# Mutating a minibinder against an enzyme related to lactoylglutathione lyase

The target is an enzyme related to lactoylglutathione lyase.

Target sequence: MTRRSGSQRASGPPGDAALPASPAGKMAGMERVLGIGGYFLRAADPAALSAWYRDRLGLDADENGLWRQEAGPTVFATFESGTDYFGSRTQRTMLNFRVRDLDAMLAQLRARGADVAEETQDMEGVGRFGWVTDPEGNRIELWQPA

Starting binder sequence: DDELEELEEEIAYQLMAIYLFFKSRGYKVEVLKLEINGKEVRIYIFFNEDGEVWFAVVVRDGDEITLEFLDLEDFLEYIEELAEEEQ

All structures and binding effects described here are predicted by computation, and none has been measured in a laboratory.

## 1. What happens when leucine replaces the tyrosine at position 13?

In the starting design, Y13 on the binder's first helix rests against the target's P73, R98, W143 and P145. The Y13->L variant ranks lower, so the start remains the running best. With leucine, the binder cannot be placed reliably on the target. A likely reason is that this patch needs the broad face of an aromatic ring.

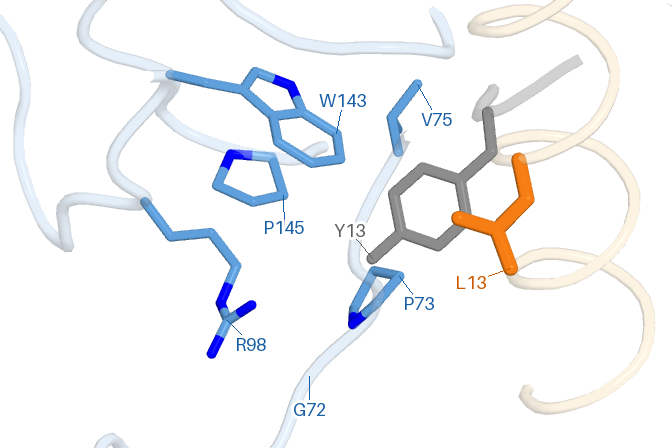
Y13->L beside target P73, R98, W143 and P145, with the old side chain in gray, the new one in orange and target residues in blue. Only one of the repeated predictions is pictured each time, with dashes for its possible hydrogen bonds; only those that persist from model to model count as bonds in the text.

## 2. Does a negative charge at position 14 matter?

Q14->E changes the next residue along the helix, which only grazes the target's S5 and P20. The rank stays about the same, and Q14 is kept. Glutamate finds no lasting partner, suggesting that this position adds little to the interface.

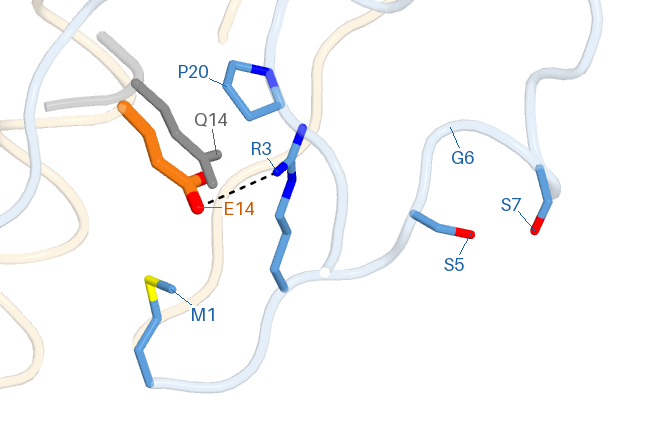
Q14->E, with target residues including S5 and P20.

## 3. How does threonine fare at position 64?

E64->T removes a charge from the binder's fourth strand, where the glutamate has no consistent contact with the target. This variant ties with the running best and is set aside. Threonine makes no stable contact either, so there is probably little to gain or lose.

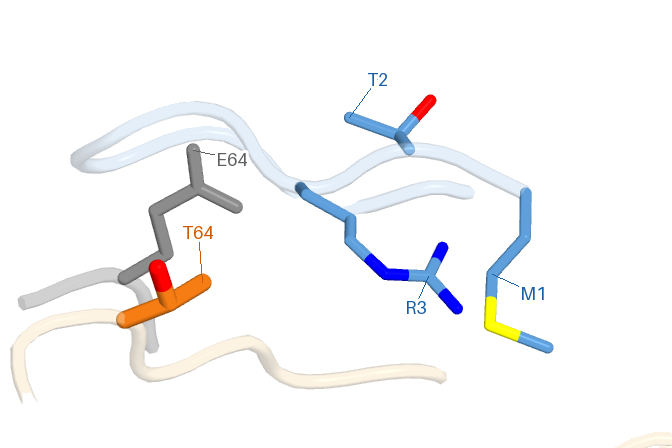
E64->T, shown with target M1, T2 and R3.

## 4. What does lysine do in place of the leucine at position 20?

L20, on the binder's first helix, lies against the target's F79 and Y85. L20->K swaps this hydrophobic side chain for a longer, positively charged one. The variant ranks higher and becomes the running best.

K20 forms a salt bridge with target E141, hydrogen-bonds to Y85 and leans on F129. Elsewhere, binder S24 gains a hydrogen bond to the backbone of target T78, while binder K23 loses one to target Q121. Lysine plausibly suits this mixed site because its carbon chain can lie along an aromatic ring while its amine reaches polar partners that leucine cannot use.

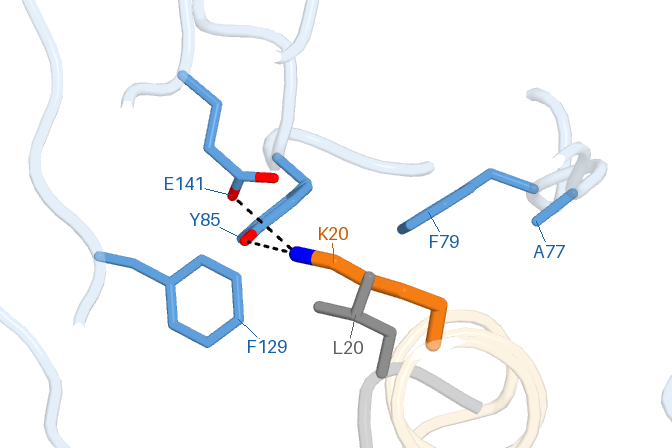
L20->K among target F79, Y85, F129 and E141.

## 5. What follows from trimming position 23 to glycine?

K23->G removes a first-helix side chain that touches the target's Y85. The result ranks lower than the running best, so K23 stays.

Glycine loses that contact and the binder moves. Binder Y13 and K20 pick up some packing, but binder Y19 parts from target F129. The lost contacts may explain the drop, along with glycine's tendency to loosen a helix.

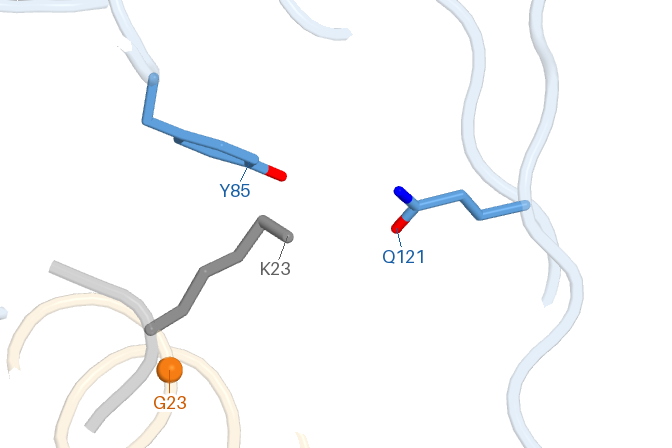
K23->G near target Y85 and Q121.

## 6. What does reversing the charge at position 68 do?

E68->R alters a fourth-strand residue that lies against the target's R9 and forms a salt bridge with it. The ranking is essentially unchanged, and the mutation is not carried forward. Arginine holds no regular contact and the binder repositions, which suggests that the salt bridge contributes little, as is common for exposed charge pairs.

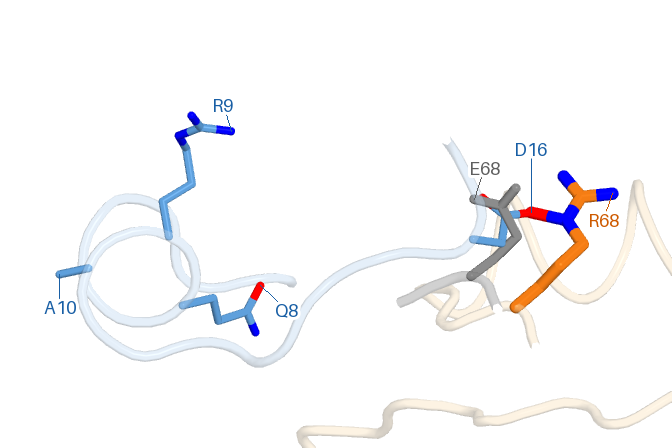
E68->R, with target Q8, R9, A10 and D16.

## 7. Does a shorter amide at position 14 make a difference?

Q14->N shortens a binder side chain that has no persistent target contact in the running best. The two designs rank about level, so glutamine remains. Although the binder settles differently, asparagine also stays unengaged, consistent with a position that matters little.

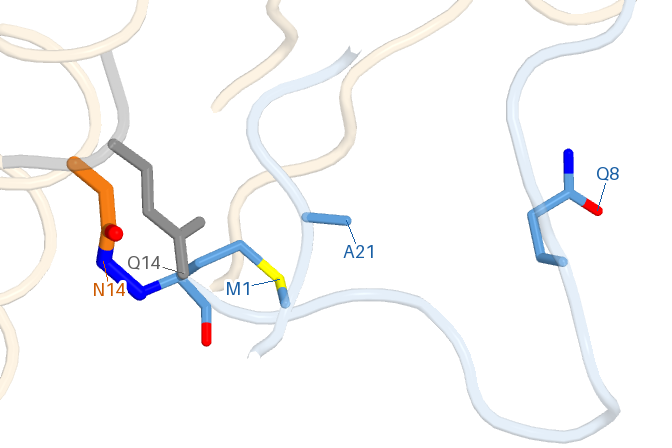
Q14->N, with target M1, Q8 and A21.

## 8. How does the design respond to lysine at position 76?

L76->K puts a charge on the binder's second helix, replacing a leucine that sits away from the target. The variant ranks alongside the running best and is not kept. The modelled placement changes, but lysine is also out of the target's reach, which probably explains the tie.

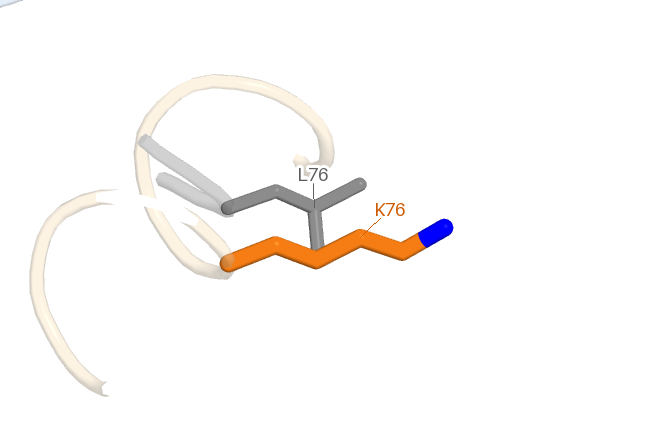
L76->K, with no target residue close enough to be drawn.

## 9. What happens when the serine at position 24 becomes glycine?

S24, on the binder's first helix, hydrogen-bonds to the backbone of target T78 and touches F79. S24->G removes its side chain. This variant ranks far higher and takes over as the running best.

The binder adjusts its position, and G24 makes a backbone-to-backbone hydrogen bond with target E80. Binder F21 now meets target P13 and P14, and binder K23 reaches target F79. The likely explanation is that glycine's small size and backbone freedom let the helix fit more closely against this target loop, helping its neighbors too.

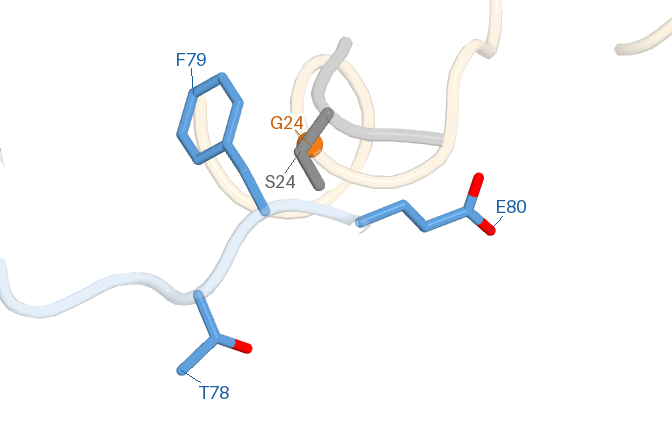
S24->G beside target T78, F79 and E80.

## 10. Does alanine at position 10 change anything?

E10->A trims a first-helix glutamate that just brushes the target's P73. There is no real change in rank, and E10 is retained. Alanine has no dependable contact, so the original touch appears dispensable.

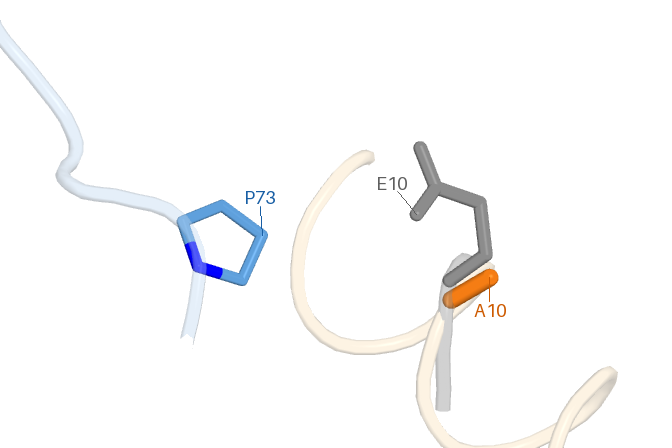
E10->A near target P73.

## 11. How does leucine compare with phenylalanine at position 69?

F69->L takes away a fourth-strand ring that sits against the target's G12 and P13. The variant comes out about even, leaving the running best as it is. Leucine only skims target A10 and L19, which suggests that the ring's contacts with this loop are not essential.

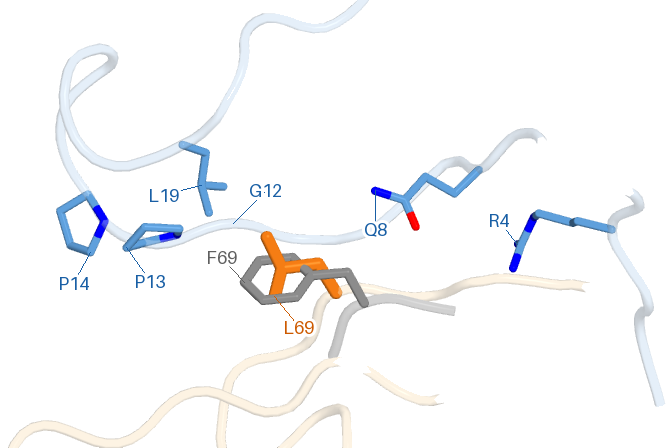
F69->L, with target residues including G12, P13, P14 and L19.

## 12. What does threonine do at position 12?

A12, on the binder's first helix, makes only glancing contact with the target's G125, V126 and A146. A12->T gives it a larger, branched side chain. The variant ranks higher, and the mutation joins the running best.

T12 nestles against target V126. As the binder moves, its R42 loses contact with target E124 and its F69 with target G12. Threonine probably fills a small gap beside the valine, and that seems to outweigh the losses.

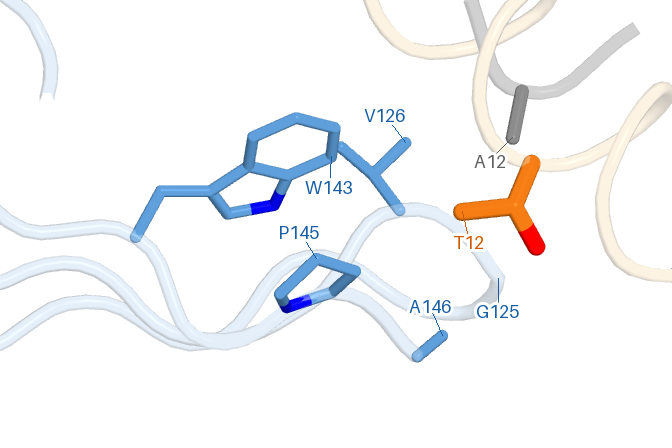
A12->T, with target residues including G125, V126 and A146.

## 13. How does arginine compare with tyrosine at position 13?

In the running best, binder Y13 contacts the target's P73, R98 and W143. With Y13->R the design ranks lower, so tyrosine stays.

Arginine keeps only the P73 contact, although the repositioned binder brings its E68 against target R9 and its F69 against target G12. A positive charge near target R98 may be unwelcome. Since uncharged leucine also ranks lower, the missing aromatic ring is the more likely common cause.

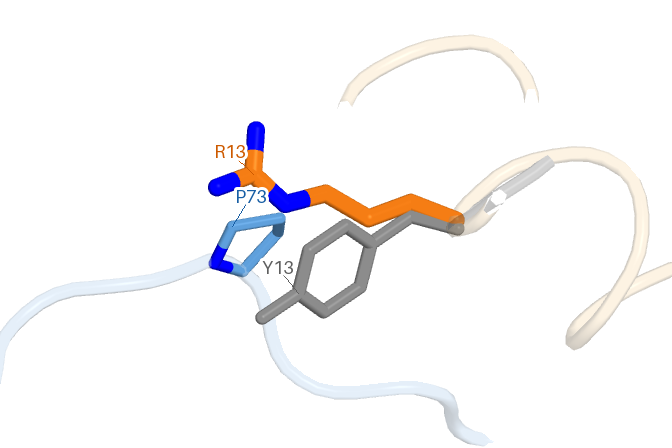
Y13->R near target P73, with the old binder laid onto the new pose.

## 14. What does adding a hydroxyl to the ring at position 21 do?

F21->Y modifies a first-helix residue that lies along the target's G12, P13 and P14. The rank holds roughly steady, and F21 is kept. Tyrosine merely grazes target A18, but the binder shifts so that its R25 meets target E80 and its R42 meets target E124. These gains may offset the lost proline contacts.

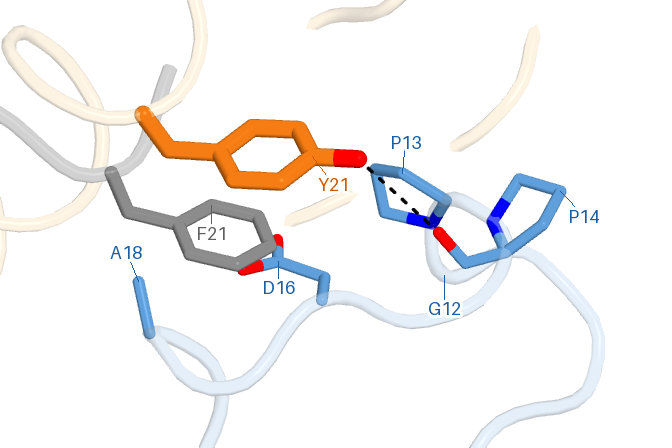
F21->Y, with target G12, P13, P14, D16 and A18.

## 15. How does phenylalanine fare at position 15?

L15->F enlarges a first-helix side chain that lightly touches the target's G125 and V126. It ranks lower than the running best and is dropped. Phenylalanine makes the same faint contacts while the binder's placement changes, so the contacts do not explain the result.

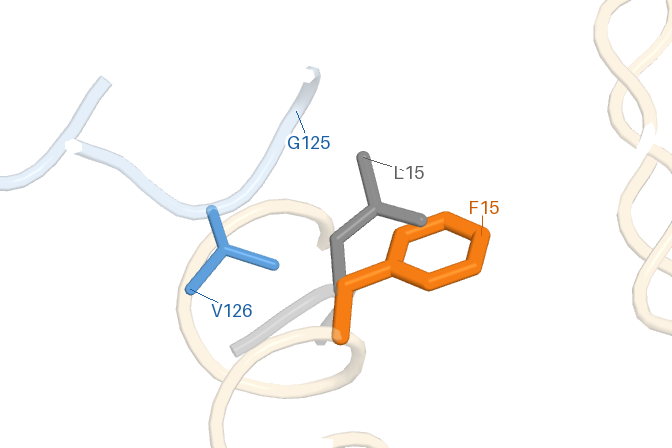
L15->F beside target G125 and V126.

## 16. What comes of a larger ring at position 21?

F21->W replaces the binder ring that contacts target G12, P13 and P14. The variant ranks on a par with the running best, which keeps phenylalanine. In an altered pose, tryptophan touches target P13 and D16, while binder R25 gains a salt bridge to D16 and a contact with target E80. This glycine- and proline-rich loop seems able to accommodate different aromatic residues.

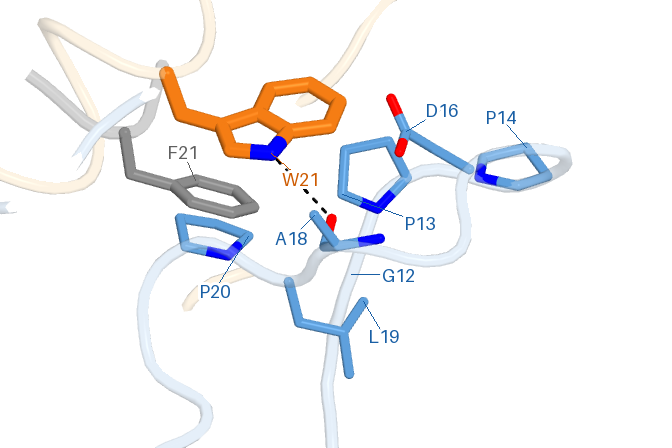
F21->W, with target residues including G12, P13, P14 and D16.

## 17. What happens with methionine at position 24?

G24->M adds a long hydrophobic side chain where the binder's backbone hydrogen-bonds to that of target E80. The variant ranks far lower, and glycine stays.

Methionine reaches target F79 and Y85, but the binder moves and the backbone bond disappears. Binder K23 loses those same two aromatic partners, and binder R25 loses its hydrogen bond to the backbone of target T78. Together with the serine comparison, this suggests that a side chain here obstructs the closer fit.

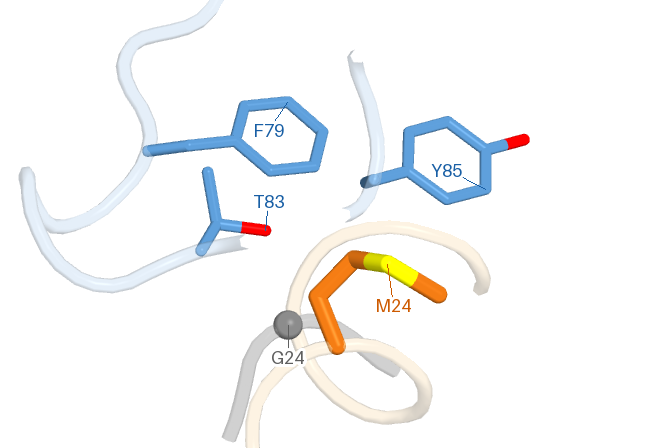
G24->M near target F79, T83 and Y85, with the old binder laid onto the new pose.

## What does this target want from a binder?

The best design overall carries A12->T, L20->K and S24->G. It ranks far higher than the start, and its interface is predicted with confidence.

Final binder sequence: DDELEELEEEITYQLMAIYKFFKGRGYKVEVLKLEINGKEVRIYIFFNEDGEVWFAVVVRDGDEITLEFLDLEDFLEYIEELAEEEQ

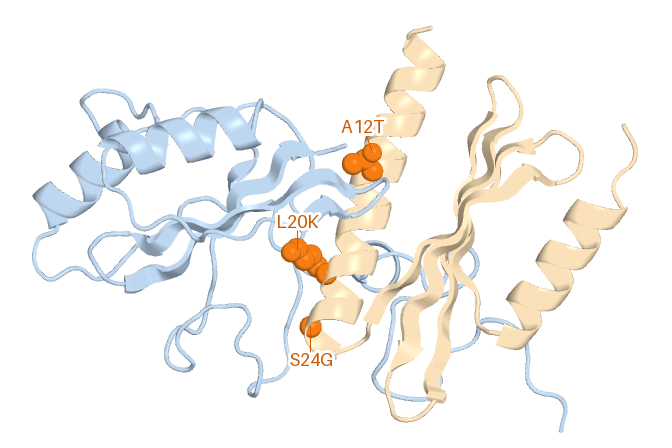
The whole final complex, with the target in pale blue, the binder in pale orange and the side chains that differ from the start as orange spheres.

The predictions favor an interface carried by the binder's first helix. They prefer threonine at position 12 against target V126, and tyrosine at 13 against target P73, R98 and W143. Position 20 does better with a lysine that reaches target E141 and Y85. Position 23 benefits from a side chain, here lysine, that lies against target F79 and Y85, while 24 does best as glycine, bonded to the backbone of target E80.

In the model, binder M16 and Y19 also cover a hydrophobic patch around target V126 and F129, and binder K33 and Y44 engage target E124, though no variant tests these positions. The substitutions tried at binder positions 10, 14, 21, 64, 68, 69 and 76 make little difference.

For predicted binding, the changes to avoid are leucine or arginine at 13, phenylalanine at 15, glycine at 23 and, above all, a bulky side chain such as methionine at 24.